User: How can a nanobody grip a helical surface where greasy patches sit among acidic, basic and amide side chains? The target is a DUF2605 domain-containing protein from an unclassified Spirulina.

Target sequence: MRSPEPSELVPALLEPLLDDFLYWFGQSIDRLETAPLAFMDAAEQQQLLQSIQTAVQEVRSAKALLQATGVGVAPETLATWHHWVMQGWHVAQQQRSAESASGDDNIQQQ

Starting nanobody: QVQLVESGGGLVQVGGSLRLSCVVSGSTFDVLLIGWYRQAPGKRREMVADIRFRDRIRYAGSVKGRFTISRDNAKKTSYLQMNNVKPEDTGVYYCRLLDAVTYWGQGTQVTVSS

Predicted structure:
């Protein structure tokens, strides 16, 4: 039985997870591209941006392979993508903390 | 090669309406964000509206309730319906597409006149 049927558990669970990665990676890329973040070194910000952009391409390839063949994703690969999601969330948290501590409205003009 | 082509700009009277289109080629249109930005003379480019992954829509406060963003996946086109336009809506309107990196169109001029 080919995997895209609604009753096939692995593809039915994995594809929404891949879409969740893409959702949060998009949020992070938008944040990191908009302006230099005062709490990050510029080179560090650029490196994080490039890492997440690479992860987007990897997730898209994995999604295409899943849809075409039903082949899943290795747990260590999912863990790597989860790490990048967490890094993006950490940046968002740092941005909120910097806004609260300084009352700086320059962050709102992005 | 990814290309974004905006159209539908022009002269519109205060209180009038205008519909902008952005046609995308060289892409699957399965993107993280498709949106509209604008730039008035002497000002920074600012976000107007976007459609994010999972069809979450965001509007700038200055256009909420007046502008509507939409997309047609079959035509690989994004639309910006501008209603009840104001003089401050004058500027060059740019289409943005975020895949893994951002692509910009060349822009279409919107001029609001009394």
């Amino acid at each position: 039985m080919r995997s895209p049927e609604p009753s096939e558990l692995v593809p039915a669970l994995l594809e929404p997870l891949l879409d969740d990665f893409l959702y949060w990676f998009g949020q992070s890329i938008d944040r990191l591209e908009t302006a230099p973040l005062a709490f990050m070194d510029a080179a560090e910000q650029q490196q994080l941006l490039q890492s997440i952009q690479t992860a987007v391409q990897e997730v898209r390839s994995a999604k295409a392979l899943l849809q075409a063949t039903g082949v899943g994703v290795a747990p260590e690969t999912l863990a790597t993508w989860h790490h990048w999601v967490m890094q993006g969330w950490h940046v968002a948290q740092q941005q909120r903390s910097a806004e609260s501590a300084s009352g700086d409205d320059n962050i709102q003009q992005q | 090669q990814v290309q974004l082509v905006e159209s539908g700009g022009g002269l519109v009277q205060v209180g009038g309406s205008l519909r902008l289109s952005c046609v995308v080629s060289g892409s699957t249109f399965d993107v993280l964000l498709i949106g509209w930005y604008r730039q008035a003379p002497g000002k920074r480019r600012e976000m107007v509206a976007d459609i994010r992954f999972r069809d979450r829509i965001r509007y700038a406060g200055s256009v909420k309730g007046r502008f509507t963003i939409s997309r047609d996946n079959a035509k690989k086109t994004s639309y910006l319906q501008m209603n009840n336009v104001k003089p401050e809506d004058t500027g060059v309107y740019y289409c943005r597409l975020l895949d893994a990196v951002t692509y910009w169109g060349q822009g279409t001029q919107v001029t609001v006149s009394s």

Advisor: It must cover nonpolar surface while giving nearby polar groups suitable partners. Every structure and outcome here is computed, and none is measured. Numbering runs sequentially along each chain, with no antibody scheme. Each design mutates the reference, the best binder so far.

User: Binder L33 in CDR1 grazes target D30, and F53 in CDR2 rests against target D19, L22 and Y23. With L33I and F53L, does binding go up, down or stay flat?

Advisor: Up, in the prediction, so this becomes the reference. Binder I33 and L98 now pack against target D30, while L53 keeps L22 and Y23. Closer packing may explain the gain, though neither mutation is tested alone.

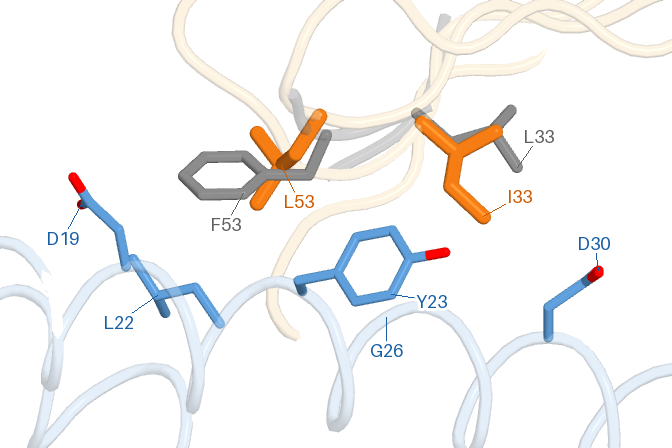
F53L and L33I near target L22, Y23 and D30, with old side chains gray, new ones orange and target residues blue. Throughout, dashed lines are the polar contacts of just the one model drawn; the description keeps to bonds found in a majority of the models.

User: Binder D30 pairs with target R60, L32 covers target L22, G26 and V56, R52 bonds to target Q27 and D30, and R56 leans on target Y23. What do D30N, L32W, R52N and R56Q do?

Advisor: They impair predicted binding. Binder W32 also reaches R60 and Q56 hydrogen-bonds to Y23, but N30 and N52 hardly engage. Losing salt bridges probably outweighs the additions.

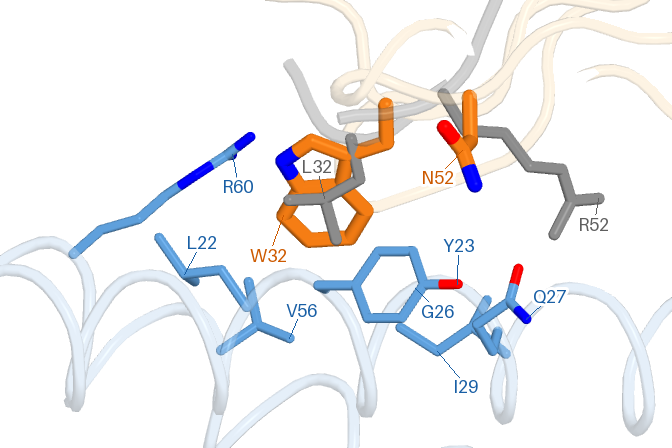
L32W and R52N near target L22, Y23, Q27 and R60.

User: Binder L32 sits on that same patch, and R58 in CDR2 pairs with target D30. Would L32F with R58K keep, gain or lose binding?

Advisor: It is likely to lose binding. F32 retains leucine's partners, but K58 leaves target D30, the pose shifts, and binder D30 releases target R60. Lysine may lack arginine's reach, or the ring may fit poorly.

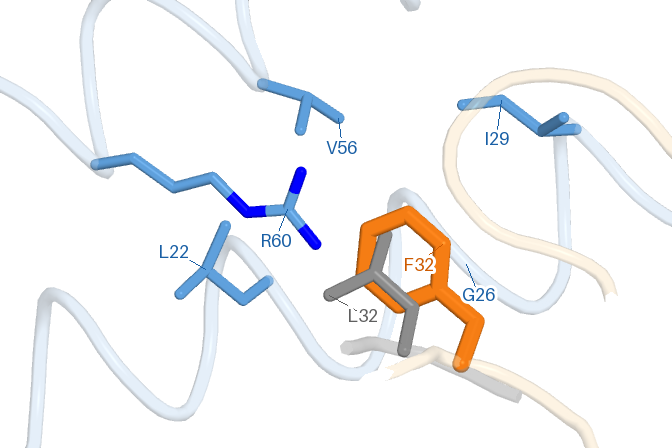
L32F near target L22, G26 and V56.

User: In binder CDR3, R96 forms salt bridges with target D30 and E33, and T102 hydrogen-bonds to E33. If the reference acquires R96E and T102Y, which way does binding move?

Advisor: Sharply downward, most likely. The pose changes: E96 has no stable partner, and Y102 lands on target P6, L9 and L13. An acid facing the acidic patch plausibly repels it.

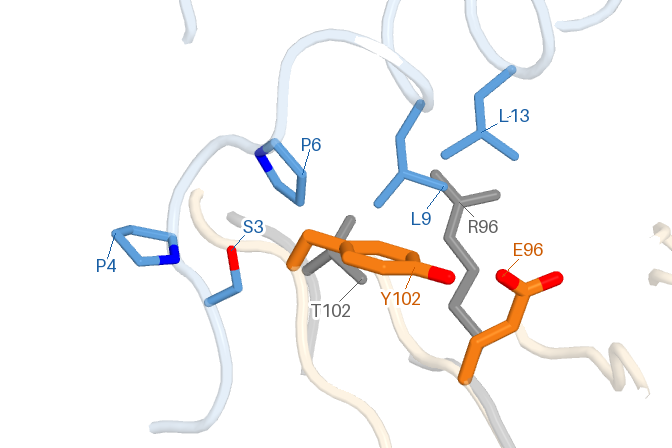
T102Y and R96E, with the old binder overlaid on the variant's pose, near target P6, L9 and L13.

User: Binder A100 contacts target Q53, V56 and Q57, its backbone bonding to Q53, while V101 skims target E33 and Q53. What do A100P and V101P do to the strength of the complex?

Advisor: They weaken it greatly in the prediction, leaving no reliable pose. Proline restricts the backbone and removes its NH, so consecutive prolines may distort CDR3.

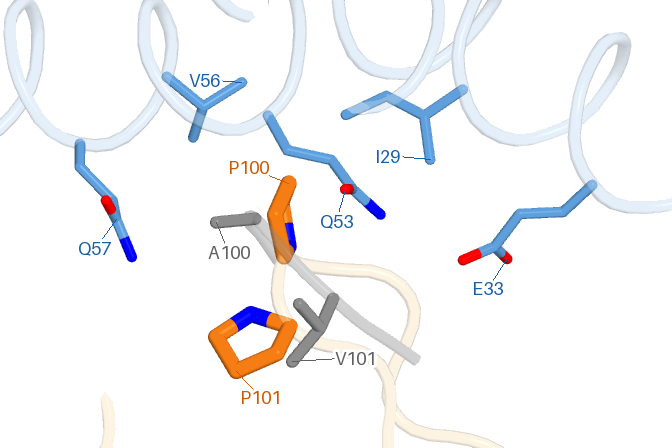
A100P and V101P, overlaid on the reference pose, near target E33, Q53 and V56.

User: Binder F29 has no lasting contact, and V31 brushes target R60. Up, down or flat for F29D and V31S together with A100P and V101P?

Advisor: Far down, as modelled, again without a trustworthy pose. The shared proline pair is a suspect, which leaves the CDR1 mutations hard to judge.

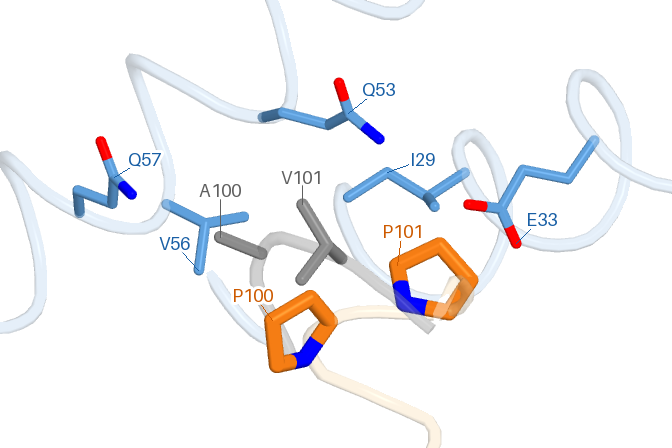
A100P and V101P, overlaid on the reference pose, near target Q53, V56 and Q57.

User: Binder D30 holds target R60 through backbone and side chain, with V31 at the margin. Explain what D30N and V31N do.

Advisor: They severely impair predicted binding, and no dependable pose emerges. Lost charge or a reshaped CDR1 could be responsible.

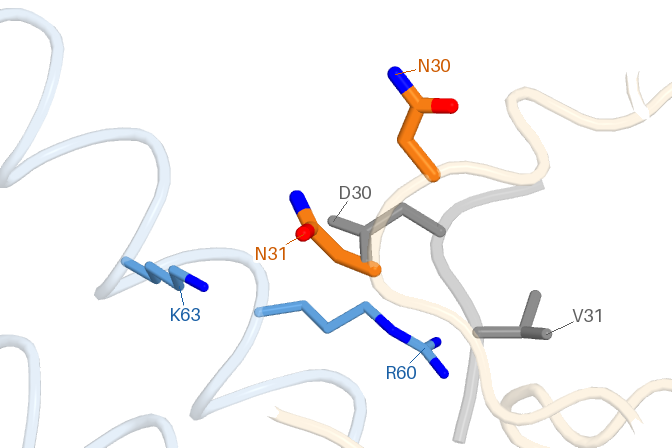
D30N and V31N near target R60 and K63.

User: Binder L53 lies against target L22 and Y23, and A100 against target Q53, V56 and Q57. What is expected of L53Y with A100P?

Advisor: It is likely to gain binding, and it becomes the reference. Y53 adds packing on target D19 and a hydrogen bond to target K63, which suits a ring with a polar tip. P100 keeps the backbone bond to Q53, although binder D30 loses its salt bridge. Since proline is tolerated here, the earlier trouble may lie with P101 or the pairing.

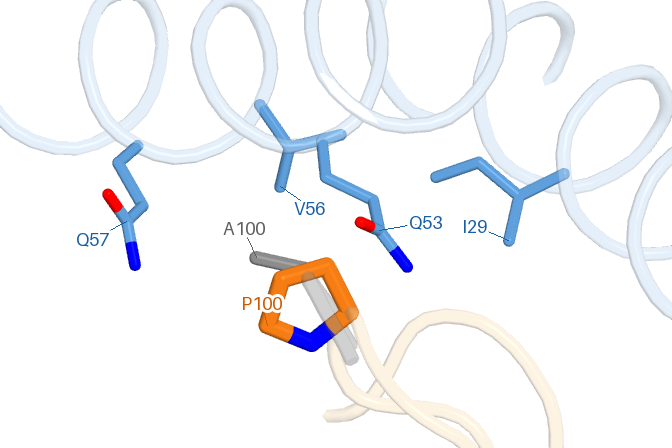
A100P near target Q53, V56 and Q57.

User: Binder R54 in CDR2 bonds to the backbone of target P16, packs against D19 and pairs with D20. Binder P100 rests on target Q53 and V56. Where would R54G and P100A move binding?

Advisor: Probably nowhere, and the reference stays. G54 loses those contacts, A100 keeps the backbone bond, and binder D99 gains a backbone bond to target R60. R54 seems dispensable, perhaps because exposed salt bridges compete with water.

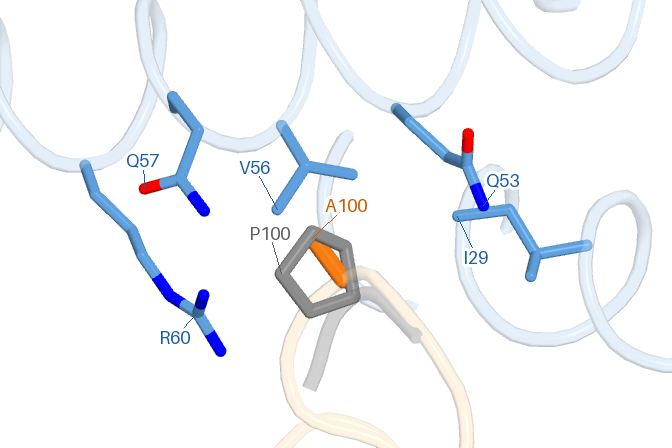
P100A near target Q53, V56 and R60.

User: Binder L32 covers target L22, G26 and V56, while T102 holds target E33 by backbone and side chain. What do L32F and T102S do to the complex?

Advisor: They are predicted to weaken it greatly. Both new residues keep their partners, so local contacts explain little. Elsewhere, binder Y53 loses its bond to target K63 and R52 its packing on target Q27, suggesting a subtly altered fit.

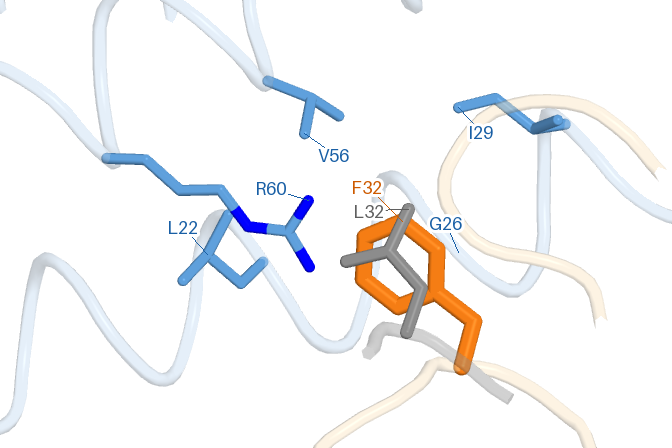
L32F near target L22, G26 and V56.

User: Binder V31 brushes target R60, L32 covers its patch, R52 engages target Y23, Q27 and D30, and Y53 spans target D19, L22, Y23 and K63. Up, down or flat for V31E, L32W, R52H and Y53T?

Advisor: Far down, by prediction. E31 finds no partner, W32 trades L22 and G26 for R60, H52 retains only Y23, and T53 bonds to the D19 backbone. Weaker coverage of the helix carrying L22 and Q27 probably contributes.

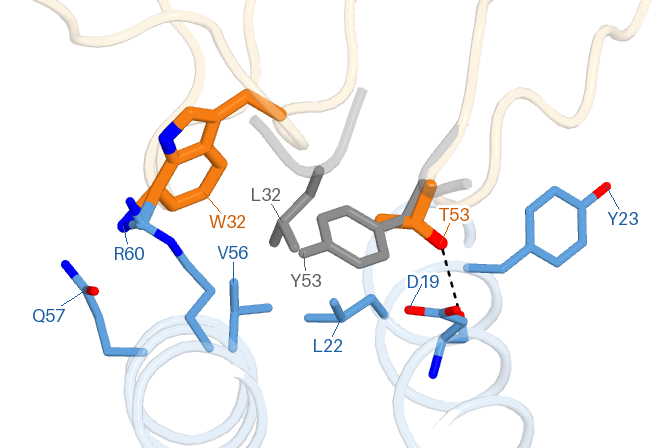
L32W and Y53T, with the old binder overlaid on the variant's pose, near target D19, L22, V56 and R60.

User: Binder D30 bonds to target R60, Y53 to target K63 and P100 to target Q53, while V101 skims target E33 and Q53. What do D30H, Y53F, P100T and V101I do?

Advisor: They strongly impair computed binding. Most contacts survive, but F53 has no hydroxyl for K63. The contacts alone do not explain so large a drop.

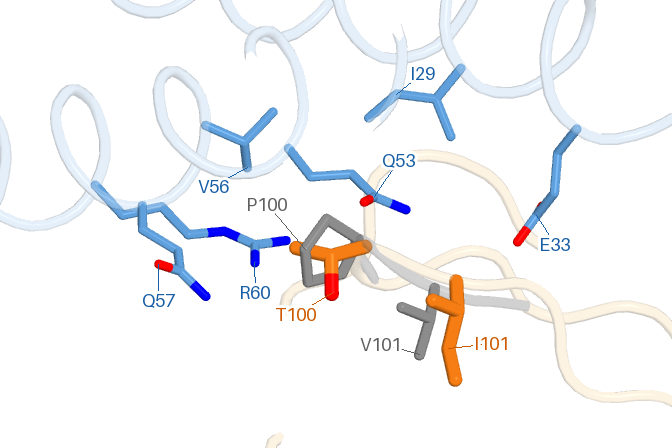
P100T and V101I near target E33, Q53 and V56.

User: Binder R52 and R96 both pair with target D30, R96 also with E33, and D99 with target R60. Binder Y53 reaches from target D19 to K63. Would R52H, Y53H, R96N and D99E keep, gain or lose binding?

Advisor: They are likely to lose a great deal, with no credible pose. Removing both arginines plausibly leaves the acidic patch poorly matched.

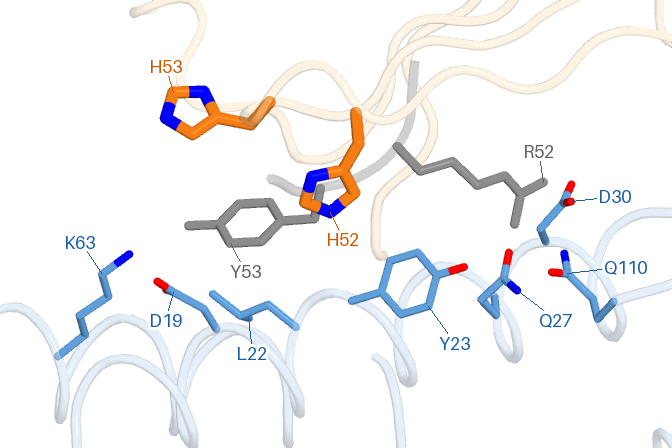
R52H and Y53H, overlaid on the reference pose, near target Y23, Q27, D30 and K63.

User: Binder Y53 has those same contacts, and P100 sits on target Q53 and V56. Which way would Y53G and P100Y move binding?

Advisor: It probably stays flat, so the reference stands. G53 hardly reaches target Y23, while Y100 packs against V56 and Q57 and keeps the Q53 backbone bond. Binder R54 switches its salt bridge from target D20 to D19, and D99 gains a backbone bond to target R60. Gains may offset losses, or the ring at 53 may matter less than its contacts suggest.

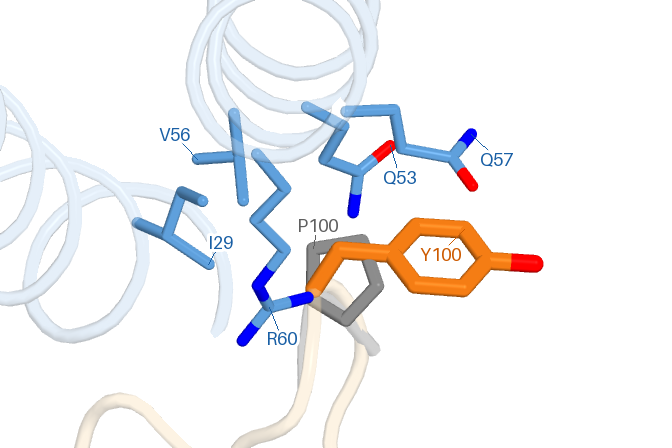
P100Y near target Q53, V56 and Q57.

User: Binder R54 contacts target P16, D19 and D20, D55 has no lasting partner, and V31 and V101 only skim the target. What do V31P, R54G, D55G and V101T do to the complex?

Advisor: They strengthen it in the prediction, making this the reference. P31 and T101 remain marginal and neither glycine makes steady contact, so contacts do not explain the gain. Proline might stiffen CDR1, or the glycines might ease the CDR2 turn.

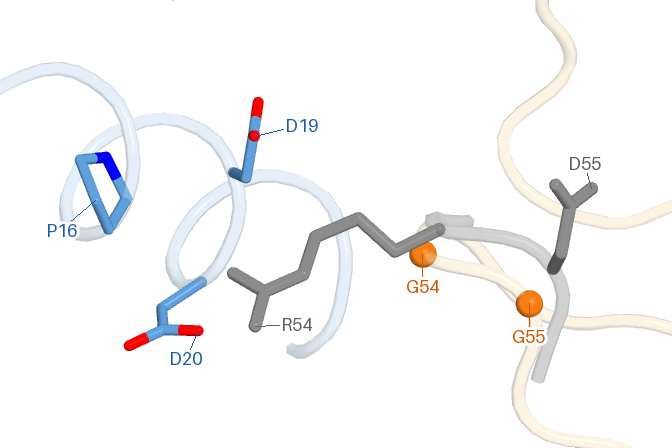
R54G and D55G near target P16, D19 and D20.

User: Binder I57 in CDR2 has no stable contact, and T102 grips target E33. Up, down or flat for I57V with T102S?

Advisor: Far down, as predicted. V57 stays out of contact, S102 largely releases E33, and binder L98 loses target G26. Both designs containing T102S fare badly, so threonine's methyl may help position CDR3, though the mutation is never isolated.

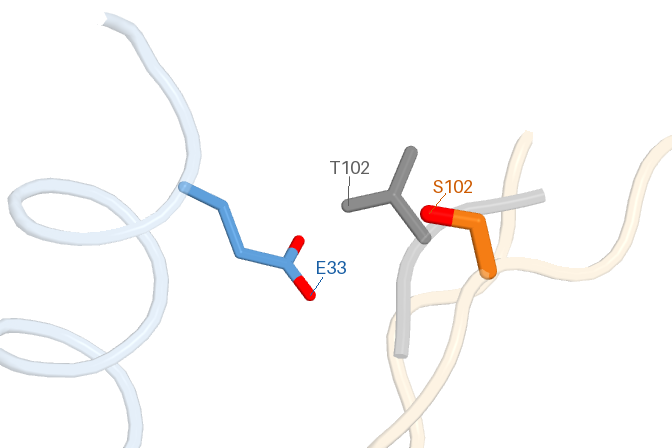
T102S near target E33.

User: Which design is best overall, and what does this target want?

Advisor: The best carries V31P, L33I, F53Y, R54G, D55G, A100P and V101T. It is predicted to bind far better than the start, with a confidently modelled interface.

Final sequence: QVQLVESGGGLVQVGGSLRLSCVVSGSTFDPLIIGWYRQAPGKRREMVADIRYGGRIRYAGSVKGRFTISRDNAKKTSYLQMNNVKPEDTGVYYCRLLDPTTYWGQGTQVTVSS

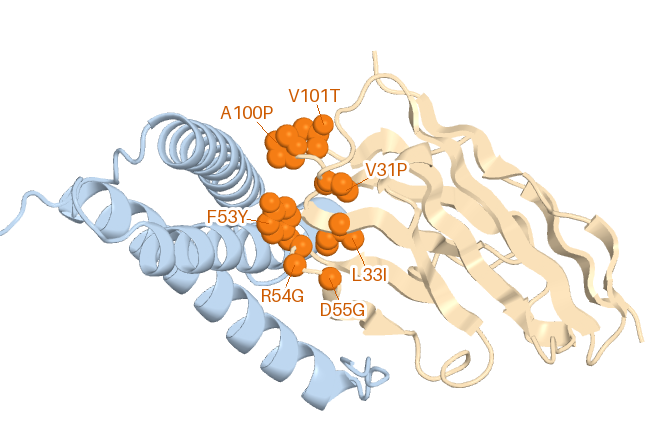
The final complex, with the target pale blue, the binder pale orange and side chains that differ from the start as orange spheres.

The predictions favor binder R58 and R96 facing target D30, with R96 and T102 holding E33 and R52 bonding to Q27. Binder D99 pairs with target R60, which the backbone of binder D30 also holds. Between these polar anchors they favor aliphatic packing: binder L32 on target L22, G26 and V56, I33 on target D30, and L98 on target G26, I29 and D30.

Tyrosine suits binder position 53 without appearing essential. Position 100 accepts several side chains while its backbone bonds to target Q53, and R54 can go. Although the mutations always come in combination, the predictions argue against aromatics at binder 32, serine at 102, consecutive prolines at 100 and 101, and replacing binder D30, R52, R58 or R96.